User: The target is a prolyl 4-hydroxylase alpha subunit Fe(2+) 2OG dioxygenase domain-containing protein from Gammaproteobacteria, and the binder is a 74-residue minibinder.

Target sequence: MELPPIDLPQGVFIHELPGAEALNQQILRDFLAHEHDEAIKRTHLIDGRFENIYLATEQVPAMQTVVQQARQAAREFLSLSSPLKAGFWFNAMYPGHATGVHTHDDDDECLSGVYYVTAPENSGDLILHTQEGLFTLTPKAGRFVFFPPEMPHEVSENQSQAFRLSVGMNFGPAAG

Starting design: MKLLEKVMEKYPPYPGGDGYFVVYLFFNKKVYTFRMTEEELKEFLKELKKEYGGKYEVEINEKKKIVFIDFKED

The predicted pose of the binder on its target:
């Protein structure tokens, strides 16, 4: 039994991916090799930057493991016996970038999450807007943070000089 | 390292525009990004070889205009 790390807001859950360092090196390299390909989907254009970048597991094969672990952790957190589908996108945060307040409740999602591929010091914290106030979580490479899809959240500015890569995720019921 | 300080002062950080190489420098488990014209890249690689020859590897994808520079030290 692991000791609980901190009191988390209702509906928020943390999971650490074992063996993440090698997996993240592969993800990072493949992401950077494809980030600027012309044919990839990009959404949420803010201040001249697309916040969400969609690459498939064919382009970033190590994401298959991350998604599998995320689906398993999400099912356990929600105490579900039924399968979940997951969608994911990359968030590339160069020095000076931030992500404004938003939610993930556009569809029938039951859980949202983020996975950190890199987490340089001072590269941007996840800020959850809870009923009791703001709750700030520092990123850690190899960490999942799960939260309710309707929970507003933002990511503070990357004040480091290094590139920050994370993966946003949404989970919903698989079609029956 | 003093190389990073010099590069950050001289070359703009990514994202760049069309017509530039994107340079990813892997150092101390971090990635630093820069944009460089082809001429700037050639001069940078010449400087890098002079100061740090043998301490890094370079991979260039000219079609995509992507450069990976991997320093060997952790």
């Amino acid at each position: 039994m692991e000791l609980p790390p901190i009191d988390l807001p209702q509906g928020v859950f943390i999971h650490e991916l074992p063996g993440a360092e090698a997996l993240n090196q592969q993800i990072l390299r493949d992401f950077l090799a494809h980030e600027h390909d012309e044919a990839i989907k990009r959404t949420h254009l803010i201040d001249g930057r697309f916040e969400n970048i969609y690459l498939a597991t064919e382009q970033v094969p190590a994401m298959q493991t991350v998604v599998q672990q995320a689906r398993q952790a999400a099912r356990e957190f929600l105490s579900l016996s039924s399968p979940l589908k997951a969608g994911f996108w990359f968030n590339a945060m160069y020095p000076g970038h931030a992500t404004g307040v938003h939610t993930h409740d556009d569809d029938d999602e039951c859980l949202s999450g983020v996975y950190y591929v890199t987490a340089p010091e001072n590269s941007g914290d996840l800020i959850l807007h809870t009923q009791e106030g703001l709750f700030t979580l520092t990123p850690k490479a190899g960490r999942f943070v799960f939260f309710p899809p309707e929970m507003p959240h933002e990511v503070s500015e990357n004040q480091s000089q290094a590139f920050r890569l994370s993966v946003g995720m949404n989970f919903g019921p698989a079609a029956g | 390292m003093k190389l990073l300080e010099k590069v950050m002062e001289k070359y703009p950080p990514y994202p760049g525009g069309d017509g530039y190489f994107v340079v990813y420098l892997f150092f101390n488990k971090k990635v630093y990004t820069f944009r460089m014209t082809e001429e700037e890249l050639k001069e940078f690689l010449k400087e890098l070889k002079k100061e740090y020859g043998g301490k890094y590897e370079v991979e260039i994808n000219e079609k995509k205009k992507i450069v990976f520079i991997d320093f060997k030290e952790d």

How does this design sit on the target?

Reply: All structures and binding outcomes here come from computation rather than measurement. The binder lays its sheet against a target helix and nearby loops. Binder Y24, F26, V31, I66 and F68 together cover target L28, L32 and A33, while V31 also pairs backbone to backbone with target F163. Binder Y14 reaches target H36 and Y94. Salt bridges join binder K29 to target E21, binder E59 and D70 to target R29, and binder K64 to target D37.

User: What does the binder edit F27N do?

Reply: Predicted affinity falls sharply. This loop position has no stable contact with the target as either phenylalanine or asparagine, but the binder shifts. Its Y14 loses target H36 and its Y24 leaves target L32, while its F21 moves against both target residues. The loop may influence how the sheet is seated. The starting design remains the current lead.

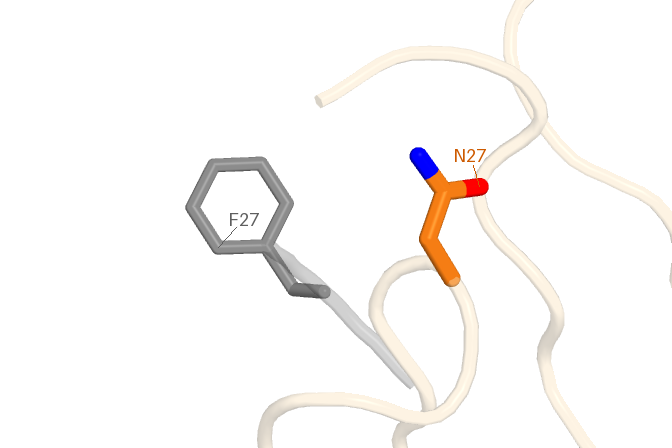
Binder edit F27N, with the old binder laid onto the new pose, the old side chain gray and the new one orange; target residues, blue in close-ups, are too distant to appear here. These views use one predicted model apiece and draw its polar contacts as dashes; the text goes by what most predictions agree on, which may be fewer bonds.

User: What about V31R, in the second strand?

Reply: It is predicted to be severely damaging, and is set aside. The valine rests on target L28 and F163, whereas the mutant has no reliable docking position. A long, charged arginine is probably hard to accommodate among those nonpolar side chains.

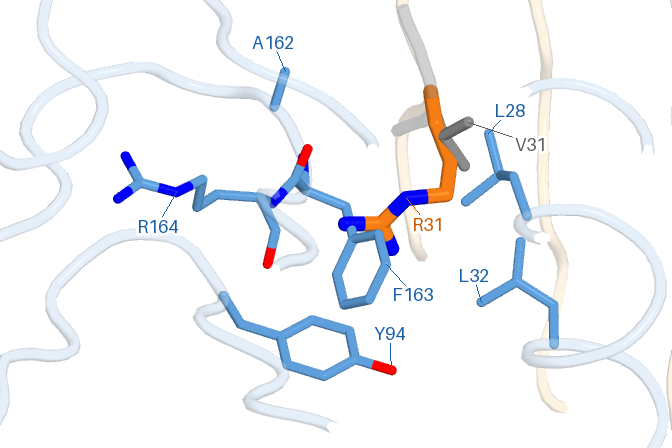
V31R laid onto the earlier design's pose, with target L28, L32, Y94, A162, F163 and R164.

User: How does Y24W/K29E fare?

Reply: Predicted affinity drops far below that of the current lead, which stays. In the first strand, tryptophan keeps target L32 and adds Y94 and F163, but gives up the tyrosine's hydrogen bonds to target E35 and H36. In the second, K29E replaces a salt bridge to target E21 with two neighboring negative charges. Binder Y14 also trades target H36 for H97. Either edit could be responsible.

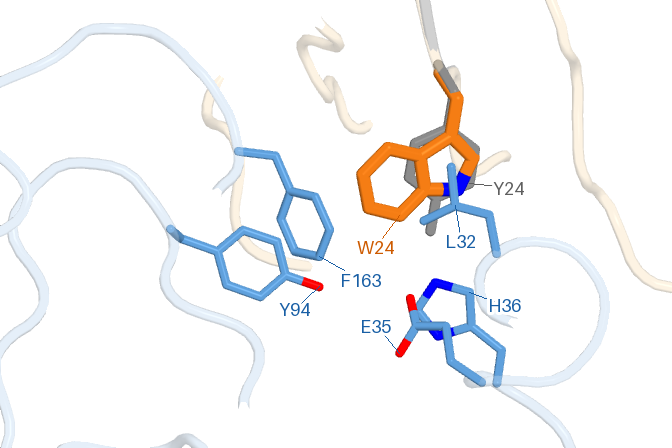
Y24W with target L32, E35, H36, Y94 and F163.

User: And Y14S/V31I?

Reply: This pair is predicted to be very damaging and is not kept. Serine in the binder loop loses the tyrosine's hold on target H36 and Y94. Isoleucine preserves the valine's contacts and adds target L32, though binder F68 slips off target A33. Losing the aromatic ring is a plausible cause, but the edits are not tested separately.

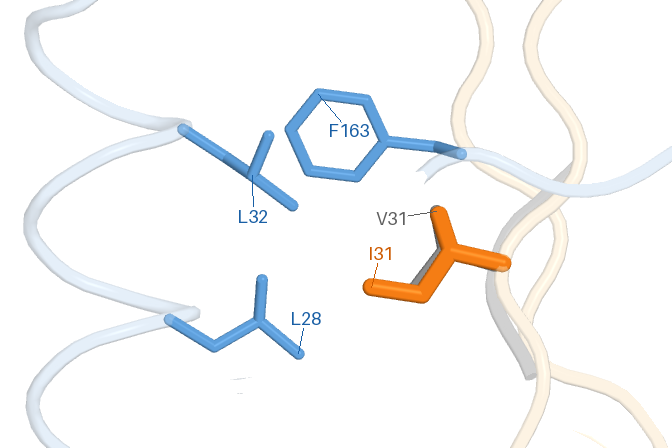
V31I with target L28, L32 and F163.

User: What happens with M8K/F68Q?

Reply: There is a steep fall in predicted affinity, so the current lead stands. Lysine in the binder's helix still touches target Q161, as methionine does. In the fourth strand, glutamine exchanges the ring's packing on target R29, L32 and A33 for a hydrogen bond to R29, which may be poor compensation for nonpolar coverage. Binder V31 gains target L32, but binder Y14 loses its hydrogen bond to target H36.

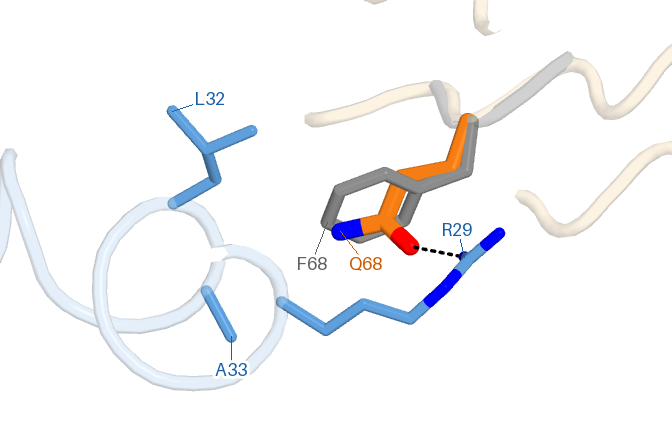
F68Q with target R29, L32 and A33.

User: What does F27N/K30L give?

Reply: It is predicted to be advantageous, and becomes the current lead. In the second strand, lysine touches only target A162, while leucine nestles against T118, A162 and F163. Binder N27 merely grazes target E21. The pose shifts: binder F21 settles on target L32 and Y94, binder N28 meets target Q25, and binder Y14 and Y24 leave target H36 and L32, respectively. Since F27N alone is predicted to be damaging, K30L makes the difference in this background, probably because leucine suits that largely nonpolar patch.

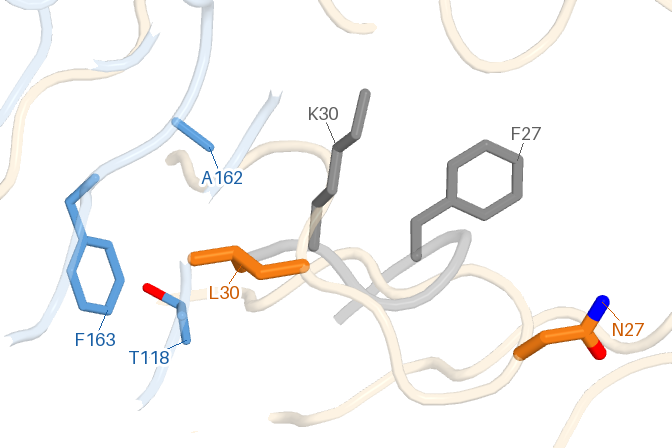
K30L and F27N with target T118, A162 and F163.

User: How does P13K/F68L compare with that design?

Reply: Predicted affinity falls a long way, and both edits are dropped. In the current lead, binder loop residue P13 lies against target P95, and binder F68 spans target L28, R29 and L32. The mutant cannot be placed with confidence. Lysine might loosen the loop, or leucine might cover too little of the helix.

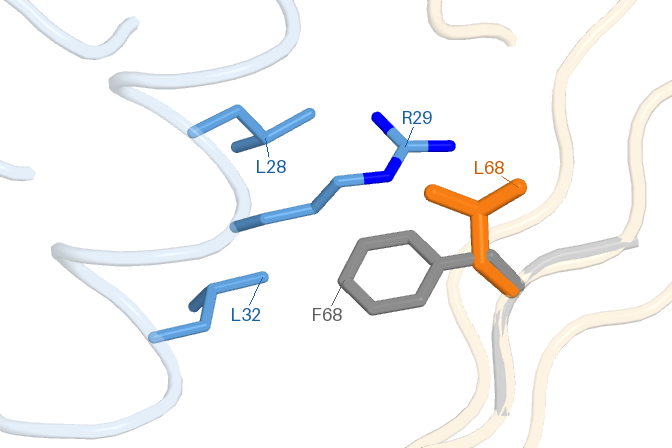
F68L laid onto the earlier design's pose, with target L28, R29 and L32.

User: What is the effect of D70T?

Reply: It is predicted to be tolerated, with affinity about level. In the current lead this fourth-strand aspartate no longer holds target R29 steadily, and threonine only brushes it. The charge therefore seems dispensable in this pose. The edit is not carried forward.

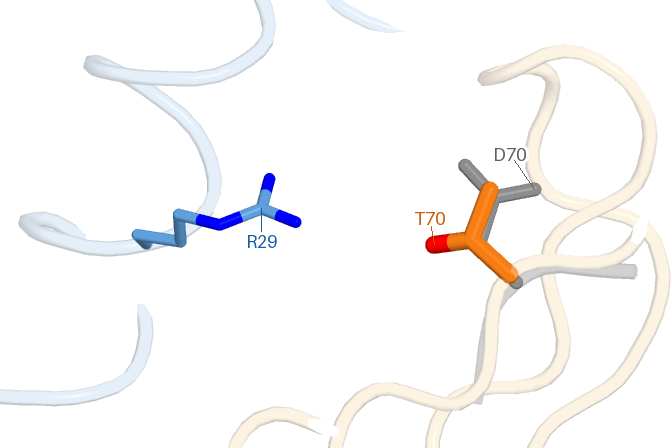
D70T with target R29.

User: And the charge reversal K63E?

Reply: Predicted affinity is essentially unchanged, and the current lead keeps K63. Neither side chain at this loop position makes lasting contact with the target, which may explain the indifference. Elsewhere, binder N28 gains packing with target E21 and binder F21 loses target Y94.

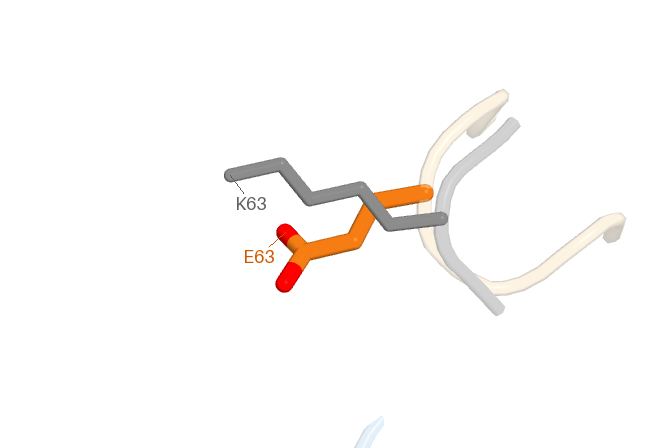
K63E, with no target residue close enough to be drawn.

User: What about F21E/F68Y?

Reply: The mutant is predicted to be highly damaging and is discarded. Binder F21, in the first strand, covers target L32 and Y94, while binder F68 covers target L28, R29 and L32. With the edits, no dependable pose emerges. Adding a charge and a hydroxyl around L32 could make this surface costly to bury, though each edit's share is unknown.

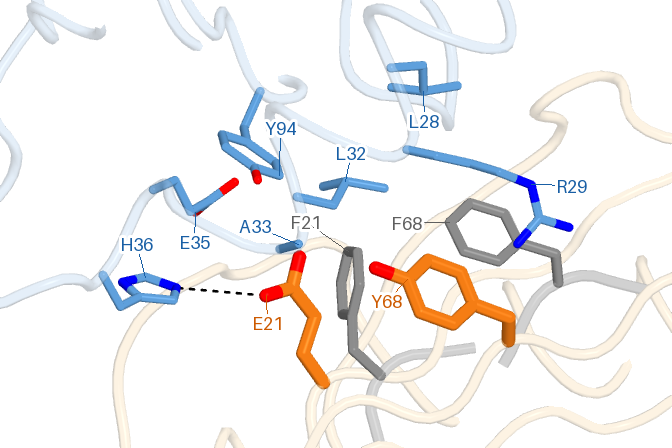
F68Y and F21E with target L28, R29, L32, A33, E35, H36 and Y94.

User: How does L30Y do?

Reply: Predicted affinity plunges, so leucine stays. It fits against target T118, A162 and F163, whereas tyrosine leaves the binder's placement uncertain. Taken with the earlier lysine, this suggests that the site prefers a moderately sized aliphatic side chain to a charged one or a bulky ring.

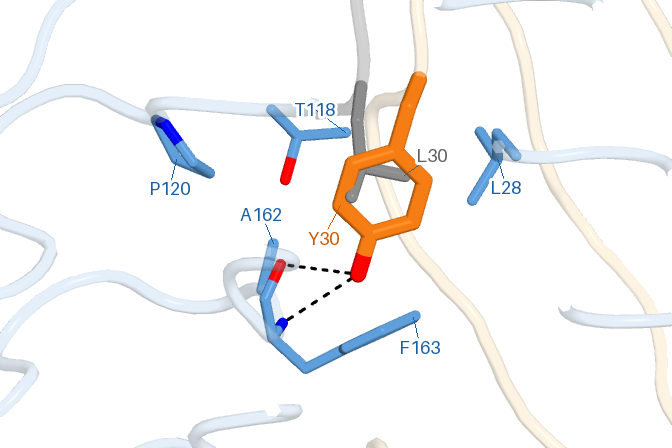
L30Y with target L28, T118, P120, A162 and F163.

User: What comes of G16E/T33Q?

Reply: Predicted affinity rises, and both edits join the current lead. Binder loop position 16 has no regular target contact before or after. In the second strand, threonine touches only target F163, but the longer glutamine lies against Y94, A162 and F163 and hydrogen-bonds to the backbone of target Q161 and F163. Binder I66 also picks up target A33. The glutamine's reach and amide group offer the likelier explanation, although a contribution from G16E cannot be excluded.

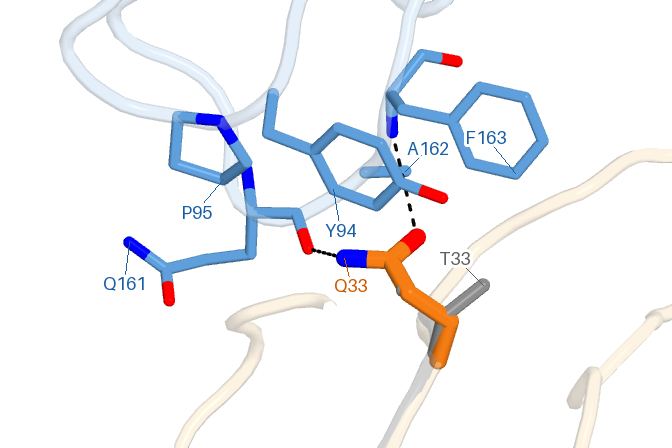
T33Q with target Y94, P95, Q161, A162 and F163.

User: And E59D/I66V?

Reply: This is predicted to be damaging, and the current lead is retained. Both edits shorten a side chain. Aspartate in the third strand keeps the salt bridge to target R29 but no longer packs against it. Valine in the fourth keeps target L32 but loses A33. Hydrogen bonds from binder N28 to target Q25 and from binder K64 to the target A33 backbone also disappear. Reach appears to matter at one or both positions.

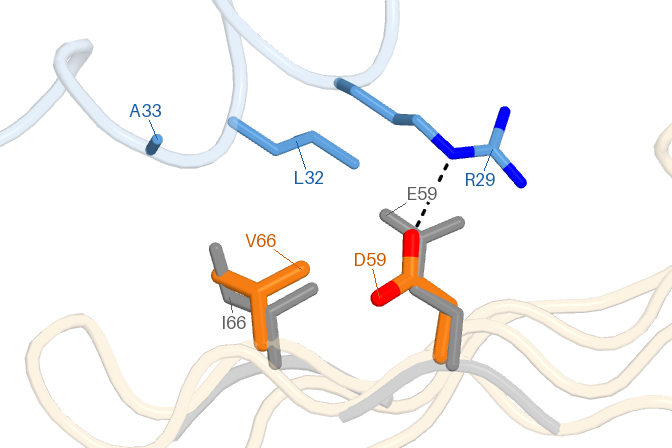
I66V and E59D with target R29, L32 and A33.

User: What does N28P/E59V do?

Reply: It brings a large fall in predicted affinity, and is not adopted. Binder loop residue N28 hydrogen-bonds to target E21 and, through its backbone, to Q25, while binder E59 pairs with target R29. The mutant has no convincing pose. Proline lacks both the side-chain amide and a backbone NH, and valine cannot form a salt bridge, so either could undo the grip on this helix.

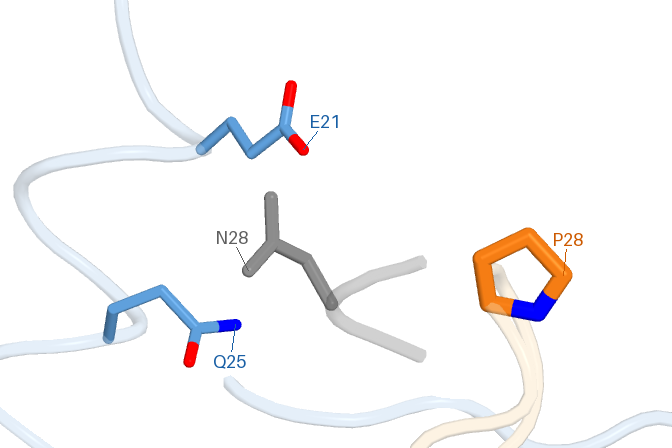
N28P laid onto the earlier design's pose, with target E21 and Q25.

User: How about V7I?

Reply: It is predicted to be advantageous and enters the current lead. This position in the binder's helix has no persistent target contact with either residue, so the contacts do not explain the gain. Better packing within the binder is one possibility.

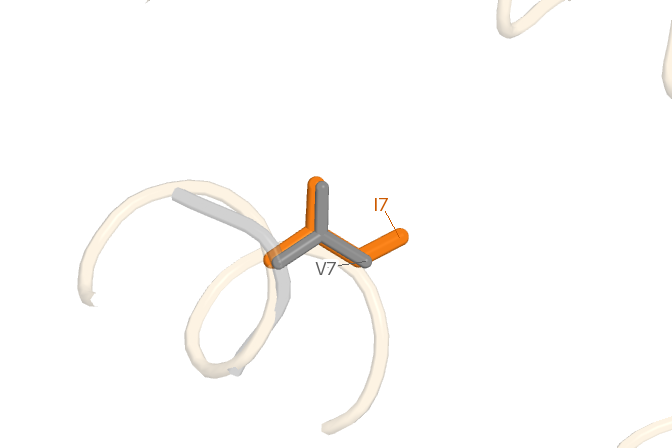
V7I, with no target residue near enough to be drawn.

User: Which design is best overall?

Reply: It is V7I/G16E/F27N/K30L/T33Q, which has a confidently modelled interface and is predicted to bind far better than the starting design.

Final sequence: MKLLEKIMEKYPPYPEGDGYFVVYLFNNKLVYQFRMTEEELKEFLKELKKEYGGKYEVEINEKKKIVFIDFKED

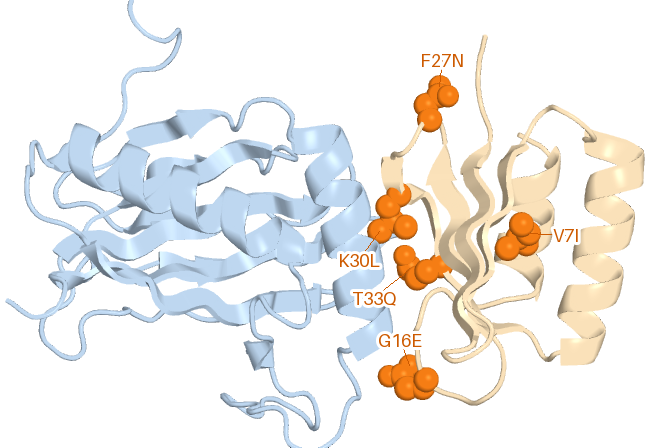
The whole final complex, with the target pale blue, the binder pale orange and the side chains that differ from the start as orange spheres.

User: What does this target want from a binder?

Reply: The predictions favor nonpolar coverage of two patches. Binder F21, I66 and F68 cover the helix face around target L28 and L32, and binder L30 fits against target T118, A162 and F163. Nearby, binder Q33 supplies an amide that reaches the target backbone, while binder P13, Y14 and P15 lie along target Y94 and P95.

At the edges, they favor polar side chains matched to their partners: binder N28 for target E21 and Q25, binder E59 for target R29, and binder K64 for target D37. Isoleucine is preferred at binder position 7, while positions 63 and 70 appear permissive.

They disfavor arginine at binder position 31, tyrosine at 30, and F27N without K30L. Replacing F21 or F68, shortening E59 or I66, and putting proline at 28 also look risky, though that evidence comes only from paired edits.